# Editing a minibinder against a bacterial CBS domain-containing protein

The target, a bacterial CBS domain-containing protein: MRVEDIMLKDVTSLMIDVTIERFITLCERHGYSALPVVDEEFHLVGLLSESMVIKASIPGYLSLMQSTSFIPDSQQFIKGLSNILHKPVSEIMDKSPTKVYYDDTALHVADVIIKNSLKIVPVVDYDNRLVGIVRRIKLLSLAAKGILEESWK

The starting binder, 69 residues long: HLSLAEQVAYVAEAAEGVSGTFEEMYAQHRDLYRLMRRLLKAKGLTKAQRETLLDAHEIASKKVSLALQ

Predicted starting complex, target first:
Amino acid sequence: MRVEDIMLKDVTSLMIDVTIERFITLCERHGYSALPVVDEEFHLVGLLSESMVIKASIPGYLSLMQSTSFIPDSQQFIKGLSNILHKPVSEIMDKSPTKVYYDDTALHVADVIIKNSLKIVPVVDYDNRLVGIVRRIKLLSLAAKGILEESWK
Amino acid sequence: HLSLAEQVAYVAEAAEGVSGTFEEMYAQHRDLYRLMRRLLKAKGLTKAQRETLLDAHEIASKKVSLALQ
């Protein structure tokens, strides 16, 4: 079983110049938590996630998470978000996202997702063109149905 | 010479028309992407025109992604 057999092919992607506000709109519209970013040649140039937007909205996010009494200030978050909504996705996106190739094994992409705690992984061809995404929930669905069982042995 | 509104409408129609071979669709996406970037920076672009351009990119990019299968 190969990545191309399980990947989502009908993929929403972003231009590098689109705003963080547009990313939020597309994620809400389609129920996605992350979207790939492409250039004019349809190359994968980045990945933006919900969590990256949240982290960008809260100054010192990591320091706050280390506190034993961490309670996020919703007013600080809302103000921080308003300050970045107009900015291009390229300012905060992961520019070297973890990716897999369409002909990788399903076991390989499952390992990548588990080890890196990823919800989605972009799929590329050997010209780095975006061809799909693998969602963690798809792998869980296949595993629950026993379809991946032979690949794990 | 096309007005801003006419260029936005052209982009929306061209995005719906993305078709052909993989290489033809890549070239169409590239040309639309470049024009969309220029129009998104244009003085006087309305919120509605901006949403039309961004929706056009979503349409064109999905067509290219499906064709790569």
């Amino acid at each position: 079983m190969r990545v191309e057999d399980i990947m989502l092919k009908d993929v929403t992607s972003l231009m590098i110049d689109v705003t963080i506000e547009r990313f939020i709109t597309l994620c809400e519209r389609h129920g996605y938590s992350a979207l790939p970013v492409v250039d004019e040649e349809f190359h994968l140039v980045g990945l933006l996630s919900e969590s990256m937007v949240i982290k960008a909205s809260i100054p010192g996010y990591l320091s706050l998470m280390q506190s034993t009494s961490f309670i996020p200030d919703s007013q600080q978050f809302i103000k921080g978000l308003s300050n970045i909504l107009h900015k291009p996705v390229s300012e905060i996106m992961d520019k070297s996202p973890t990716k897999v190739y369409y002909d990788d094994t399903a076991l390989h992409v499952a390992d990548v997702i588990i080890k890196n705690s990823l919800k989605i992984v972009p799929v590329v061809d050997y010209d780095n063109r975006l061809v799909g995404i693998v969602r963690r929930i798809k792998l869980l669905s296949l595993a629950a149905k026993g379809i991946l069982e032979e690949s794990w042995k | 010479h096309l007005s801003l509104a006419e260029q936005v409408a052209y982009v929306a129609e061209a995005a719906e028309g993305v078709s052909g071979t993989f290489e033809e669709m890549y070239a169409q996406h590239r040309d639309l992407y470049r024009l969309m970037r220029r129009l998104l920076k244009a003085k006087g672009l309305t919120k509605a025109q901006r949403e039309t351009l961004l929706d056009a990119h979503e349409i064109a990019s999905k067509k290219v992604s499906l064709a790569l299968q």

The site consists mostly of target loops. It offers hydrophobic side chains at Met15, Phe42 and Val131, acids at Asp10, Asp17, Glu40 and Glu41, and positive charges at Arg22 and Arg129. The binder faces it with helices 2 and 3 and a short tail. All structures and outcomes here come from computation, not from laboratory measurement.

## Arginine 37 to tyrosine

Binder Arg37, in helix 2, lies against target Met15 and forms a salt bridge with Asp17. Is binding gained or reduced with tyrosine?

Neither; predicted binding is about the same, and Arg37 stays. The mutant cannot be placed reliably, so its contacts offer no explanation.

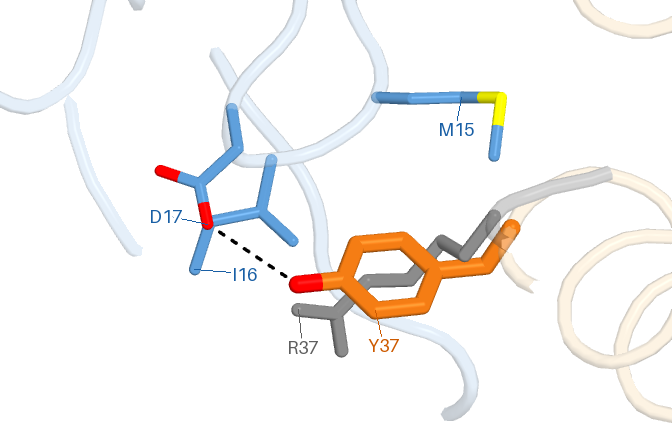
Arginine 37 to tyrosine, with the old side chain gray, the new one orange, and target Met15, Ile16 and Asp17 blue. Only one of the repeated predictions is pictured each time, with dashes for its possible hydrogen bonds; a bond that most other predictions lack is treated as absent in the text.

## Tyrosine 33 to tryptophan

Binder Tyr33, in helix 2, touches target Met15, Val38, Asp39 and Glu40 and hydrogen-bonds to the backbones of Ile16 and Val38. Would tryptophan hurt binding?

Yes, it is predicted to hurt, so Tyr33 stays. The new geometry is uncertain, but tryptophan is bulkier and lacks the hydroxyl that probably anchors tyrosine.

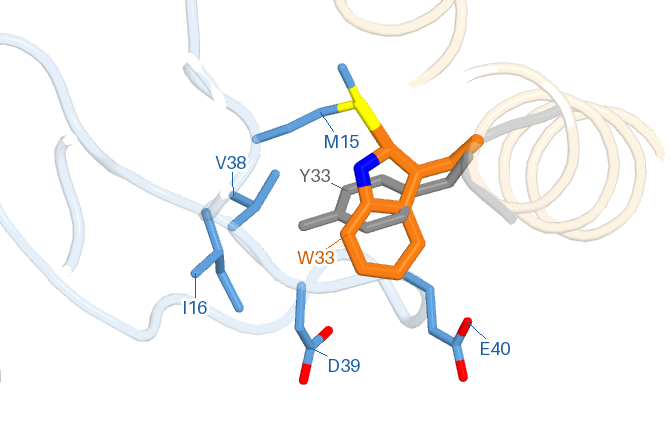
Tyrosine 33 to tryptophan, with target Met15, Ile16, Val38 and Glu40.

## Glutamate 23 to aspartate

Binder Glu23, in helix 2, has no consistent contact with the target. What is the verdict on aspartate?

Neutral, by prediction, and Glu23 stays. Aspartate finds no lasting partner either, and keeping the charge probably leaves little to change.

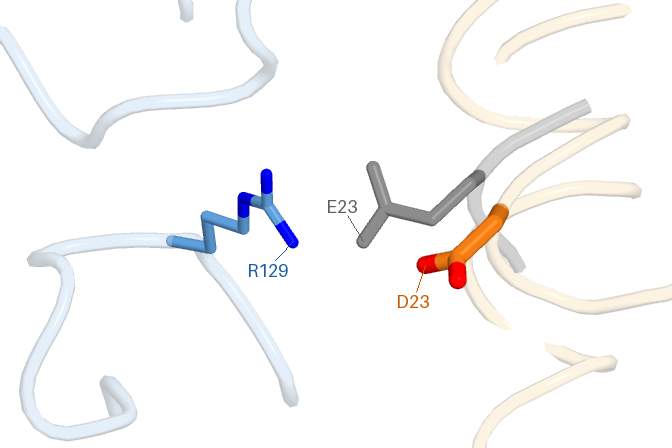
Glutamate 23 to aspartate, with target Arg129.

## Leucine 68 to phenylalanine

Binder Leu68, in the tail, rests on target Phe42 and Val131. How does phenylalanine affect recognition of the target?

Predicted recognition improves, and the edit is kept. Phe68 meets target Met7, Tyr102 and Val131, while binder Gln69 leaves target Lys9. The larger ring seems to reach hydrophobic surface that leucine misses.

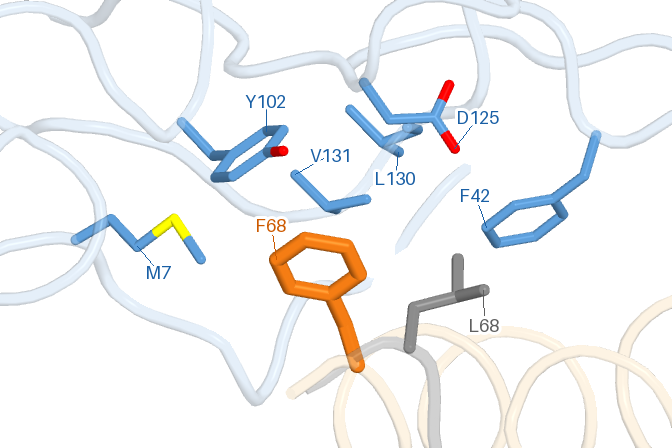
Leucine 68 to phenylalanine, with target Met7, Phe42, Tyr102 and Val131.

## Tyrosine 26 to arginine

Binder Tyr26, in helix 2, hydrogen-bonds to target Glu41 and also touches Phe42 and Arg129. Is arginine a good idea or a bad one?

A good one: predicted affinity rises sharply, and Arg26 joins the best design so far. It forms a salt bridge with target Glu41 and hydrogen-bonds to that residue's backbone. This pairing apparently outweighs repulsion from target Arg129, which it also touches.

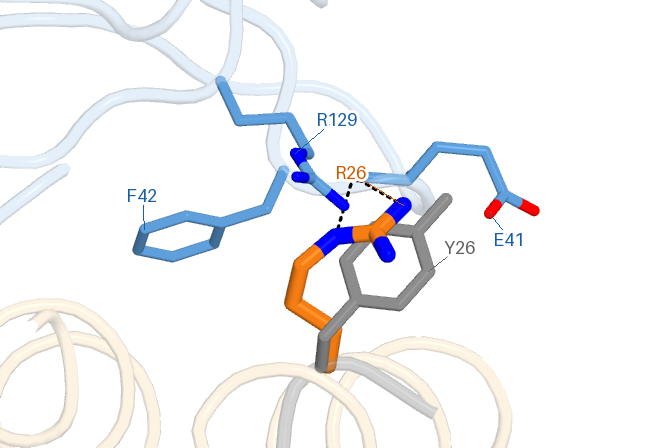
Tyrosine 26 to arginine, with target Glu41, Phe42 and Arg129.

## Arginine 30 to asparagine

Binder Arg30, in helix 2, lies along target Glu40 and Glu41, forming a salt bridge with the latter. What is the expected effect of asparagine?

It is expected to diminish binding greatly, so Arg30 stays. Asn30 touches both acids but offers Glu41 only a hydrogen bond, and binder His29 loses its hold on target Glu40. This acidic loop likely favors a long, positive side chain.

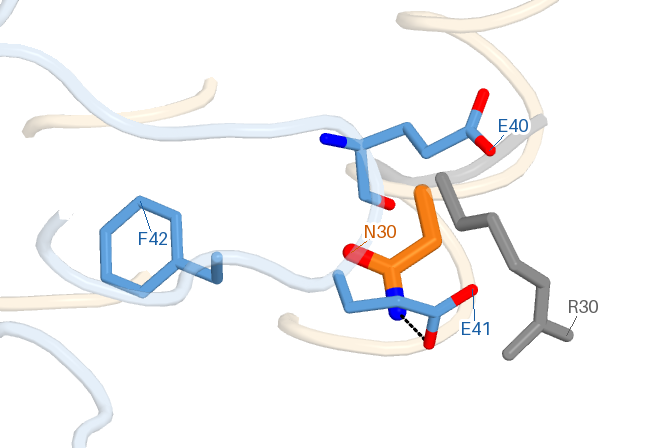
Arginine 30 to asparagine, with target Glu40, Glu41 and Phe42.

## Leucine 54 to glutamate

Binder Leu54, in helix 3, contacts target Val18 and Arg22. Is binding gained or reduced with glutamate?

Neither; computed binding holds steady, and Leu54 stays. Glu54 pairs with target Arg22 but leaves Val18, and binder Arg34 loses its salt bridge to target Glu41. The gain and losses may cancel.

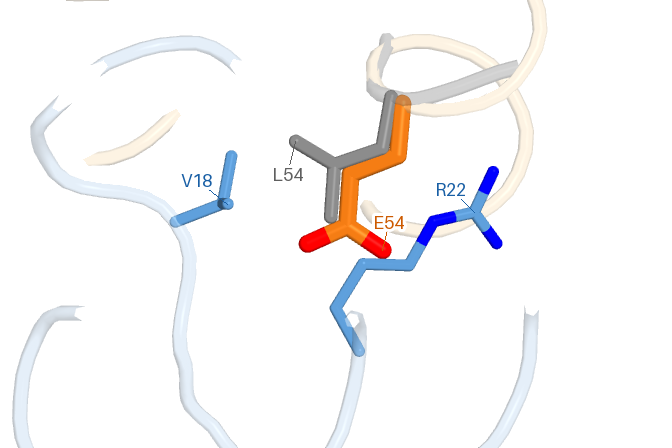
Leucine 54 to glutamate, with target Val18 and Arg22.

## Arginine 37 to methionine

Binder Arg37 still touches target Met15 and pairs with Asp17. Would methionine hurt how the binder sticks?

Yes, the prediction is weaker binding, so Arg37 stays. Met37 touches both residues without the salt bridge. That loss may contribute, but uncharged tyrosine is tolerated here, so charge cannot be the whole explanation.

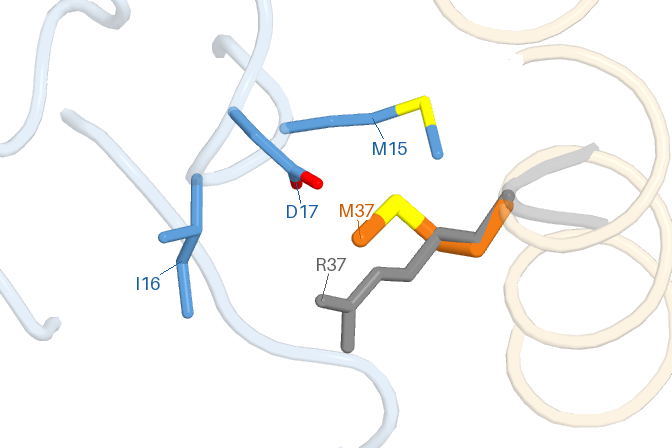
Arginine 37 to methionine, with target Met15, Ile16 and Asp17.

## Arginine 26 to proline

Binder Arg26 holds target Glu41 by both side chain and backbone. What is the verdict on proline?

Detrimental, as modelled, and Arg26 stays. Pro26 only grazes target Glu40 and Arg129, and binder Arg34 loses its bridge to target Glu41. Added packing along helix 3 apparently cannot compensate, and proline may also strain helix 2.

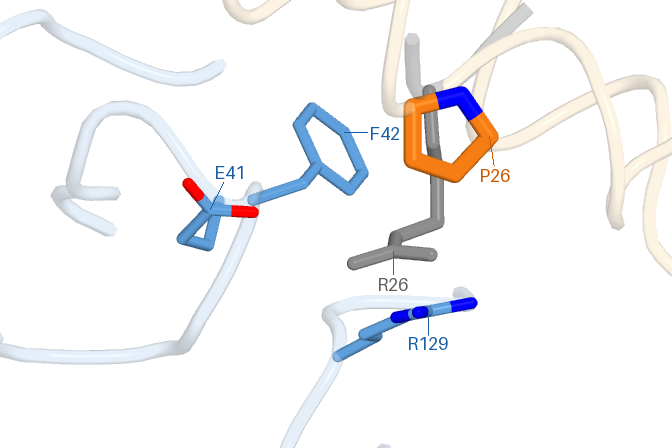
Arginine 26 to proline, with target Glu41, Phe42 and Arg129.

## Serine 65 to glutamate

Binder Ser65, in helix 3, hydrogen-bonds to the backbone of target Lys9 and touches Phe42. What does glutamate do to recognition?

Predicted recognition suffers badly, so Ser65 stays. Glu65 contacts target Lys9, Val11 and Phe42, and its hydrogen bond moves to the Val11 backbone. A long, charged side chain is probably costly to bury in this close fit.

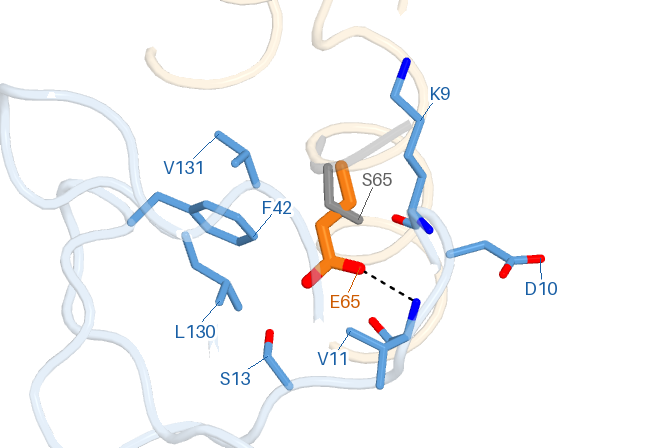
Serine 65 to glutamate, with target Lys9, Asp10, Val11 and Phe42.

## Arginine 26 to glutamate

Binder Arg26 pairs with target Glu41 but sits near the like charge of Arg129. Is glutamate a good idea or a bad one?

A bad one: predicted binding drops, and Arg26 stays. Glu26 gains a salt bridge to target Arg129, but target Glu41 loses its bridges from binder positions 26 and 34 and its packing with binder Arg30. Satisfying Glu41 seems to matter more.

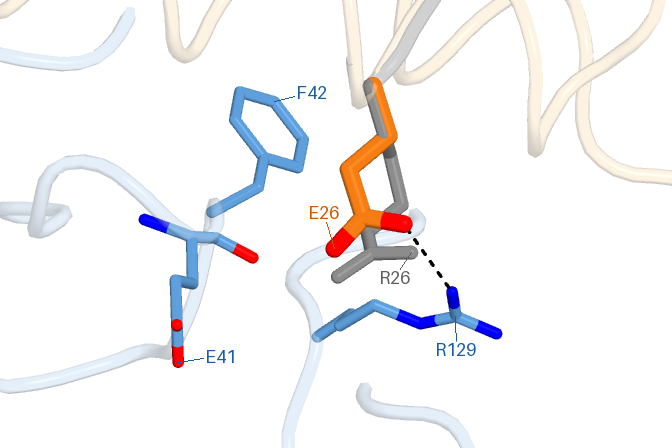
Arginine 26 to glutamate, with target Glu41, Phe42 and Arg129.

## Lysine 62 to arginine

Binder Lys62, in helix 3, forms a salt bridge with target Asp10 and touches Thr12. What effect is expected from arginine?

It is expected to enhance binding, and the edit is kept. Arg62 retains those contacts and adds target Val11. Binder Ser61 settles against target Ser13, though binder Glu58 loses a hydrogen bond to target His30. Arginine's broad tip probably covers this loop better while preserving the charge.

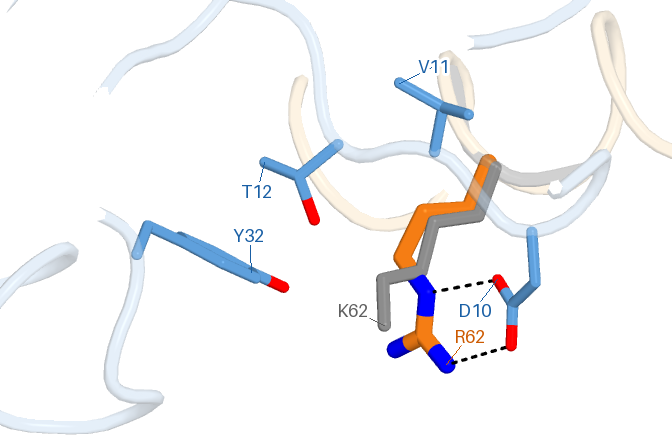
Lysine 62 to arginine, with target Asp10, Val11 and Thr12.

## Methionine 36 to isoleucine

Binder Met36, in helix 2, leans on target Met15. Is binding gained or reduced with isoleucine?

Gained, by prediction, and Ile36 is carried forward. It still touches target Met15, which binder Leu40 now leaves. Binder Ser65 reaches target Val131, while binder His57 loses a hydrogen bond to target Ser13. These shifts do not clearly explain the gain, though a less flexible side chain may help.

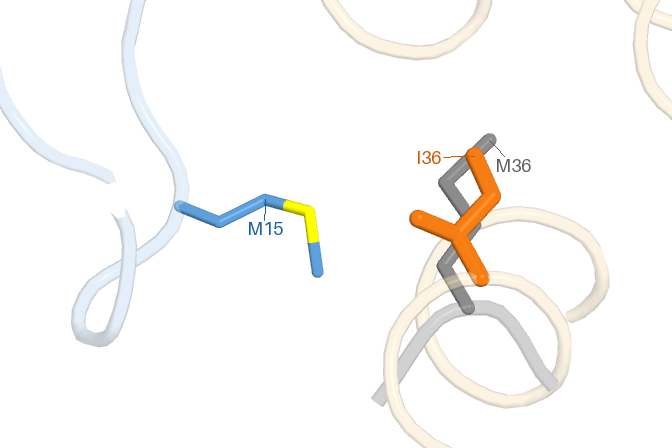
Methionine 36 to isoleucine, with target Met15.

## Phenylalanine 68 to glutamine

In the best design so far, binder Phe68 lies against target Tyr102, Asp125 and Val131, and its backbone hydrogen-bonds to Lys9. Would glutamine hurt binding?

Yes, it is predicted to hurt greatly, so Phe68 stays. Gln68 keeps only target Val131, and binder Glu23, Arg34 and Arg62 also lose contacts. A flexible polar group likely cannot anchor the tail as the ring does.

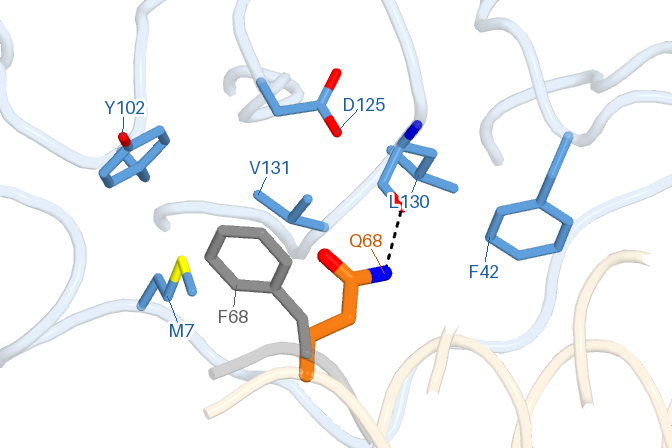
Phenylalanine 68 to glutamine, with target Tyr102, Asp125 and Val131.

## Arginine 62 to tryptophan

Binder Arg62 pairs with target Asp10, touches Val11 and now hydrogen-bonds to Thr12. What is the verdict on tryptophan?

Detrimental in the prediction, so Arg62 stays. Trp62 touches target Asp10 and Val11 but makes neither polar bond, and binder Phe68 loses its bond to target Lys9. New salt bridges from binder Asp55 and Glu58 to target Arg29 do not make up the difference. Bulk alone seems insufficient here.

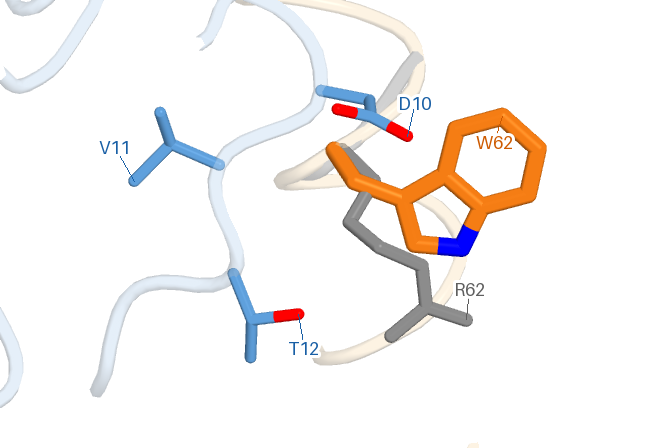
Arginine 62 to tryptophan, with target Asp10, Val11 and Thr12.

## Histidine 57 to isoleucine

Binder His57, in helix 3, sits against target Leu14 and Met15. How does isoleucine affect recognition?

Predicted recognition suffers severely, and His57 stays. No dependable arrangement of the complex emerges, so the cause is uncertain; a branched side chain may fit poorly where a flat ring sits.

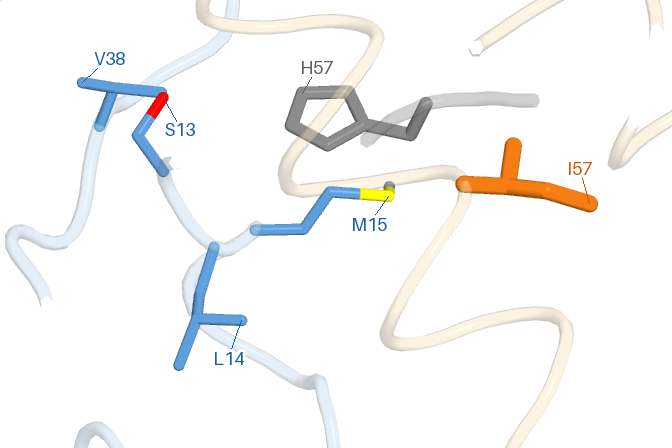
Histidine 57 to isoleucine, overlaid on the earlier design's pose, with target Ser13, Leu14, Met15 and Val38.

## Valine 64 to leucine

Binder Val64, in helix 3, touches target Phe42. Is leucine a good idea or a bad one?

A bad one: modelled binding drops, and Val64 stays. Leu64 still meets target Phe42, but binder Arg26 and Arg34 lose bonds to target Glu41, and binder Arg62 loses packing against target Asp10. The longer side chain may nudge the helices out of position.

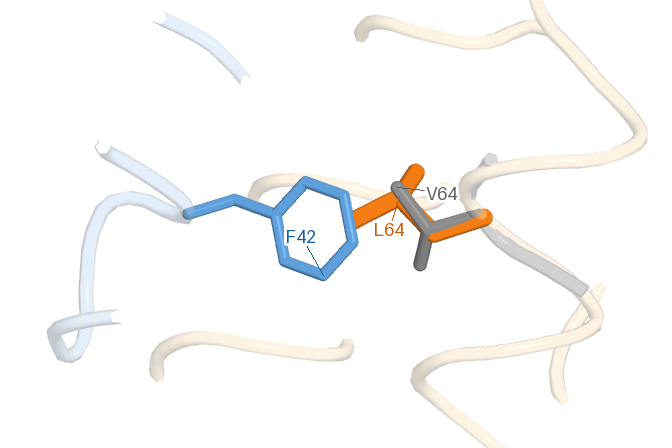
Valine 64 to leucine, with target Phe42.

## The final design

The best design overall: HLSLAEQVAYVAEAAEGVSGTFEEMRAQHRDLYRLIRRLLKAKGLTKAQRETLLDAHEIASRKVSLAFQ

It carries tyrosine 26 to arginine, methionine 36 to isoleucine, lysine 62 to arginine and leucine 68 to phenylalanine. It is predicted to bind far better than the start, with a confidently modelled interface.

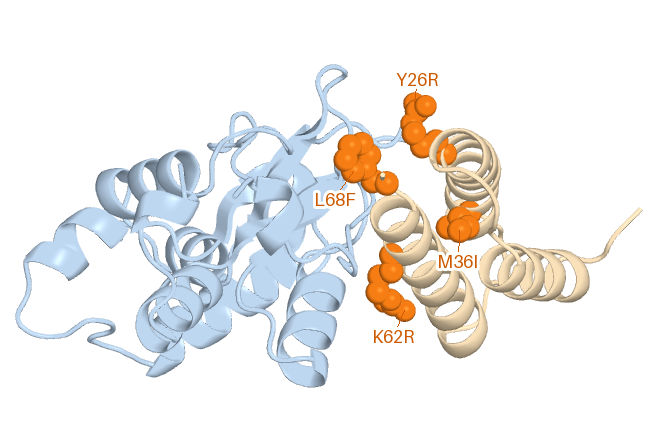
The final complex, with the target pale blue, the binder pale orange and side chains that differ from the start as orange spheres.

## What this target wants from a binder

The predictions favor long, positive side chains facing the acidic loops: arginine at binder positions 26 and 30 for target Glu41, and at 62 for target Asp10. They also favor an aromatic ring at binder position 68, against target Tyr102 and Val131.

Around target Met15, the preferred binder residues are Tyr33 with its hydroxyl, branched Ile36, flat His57 and Arg37, where tyrosine does about as well. Beside target Phe42, the binder's small Val64 and Ser65 fare better than the larger replacements tried.

On the binder, the predictions argue against tryptophan at 33 or 62, proline or glutamate at 26, methionine at 37 and leucine at 64. They weigh most heavily against asparagine at 30, isoleucine at 57, glutamate at 65 and glutamine at 68. A new salt bridge to a target arginine, from binder position 26 or 54, brings no predicted gain when existing contacts are lost along with it.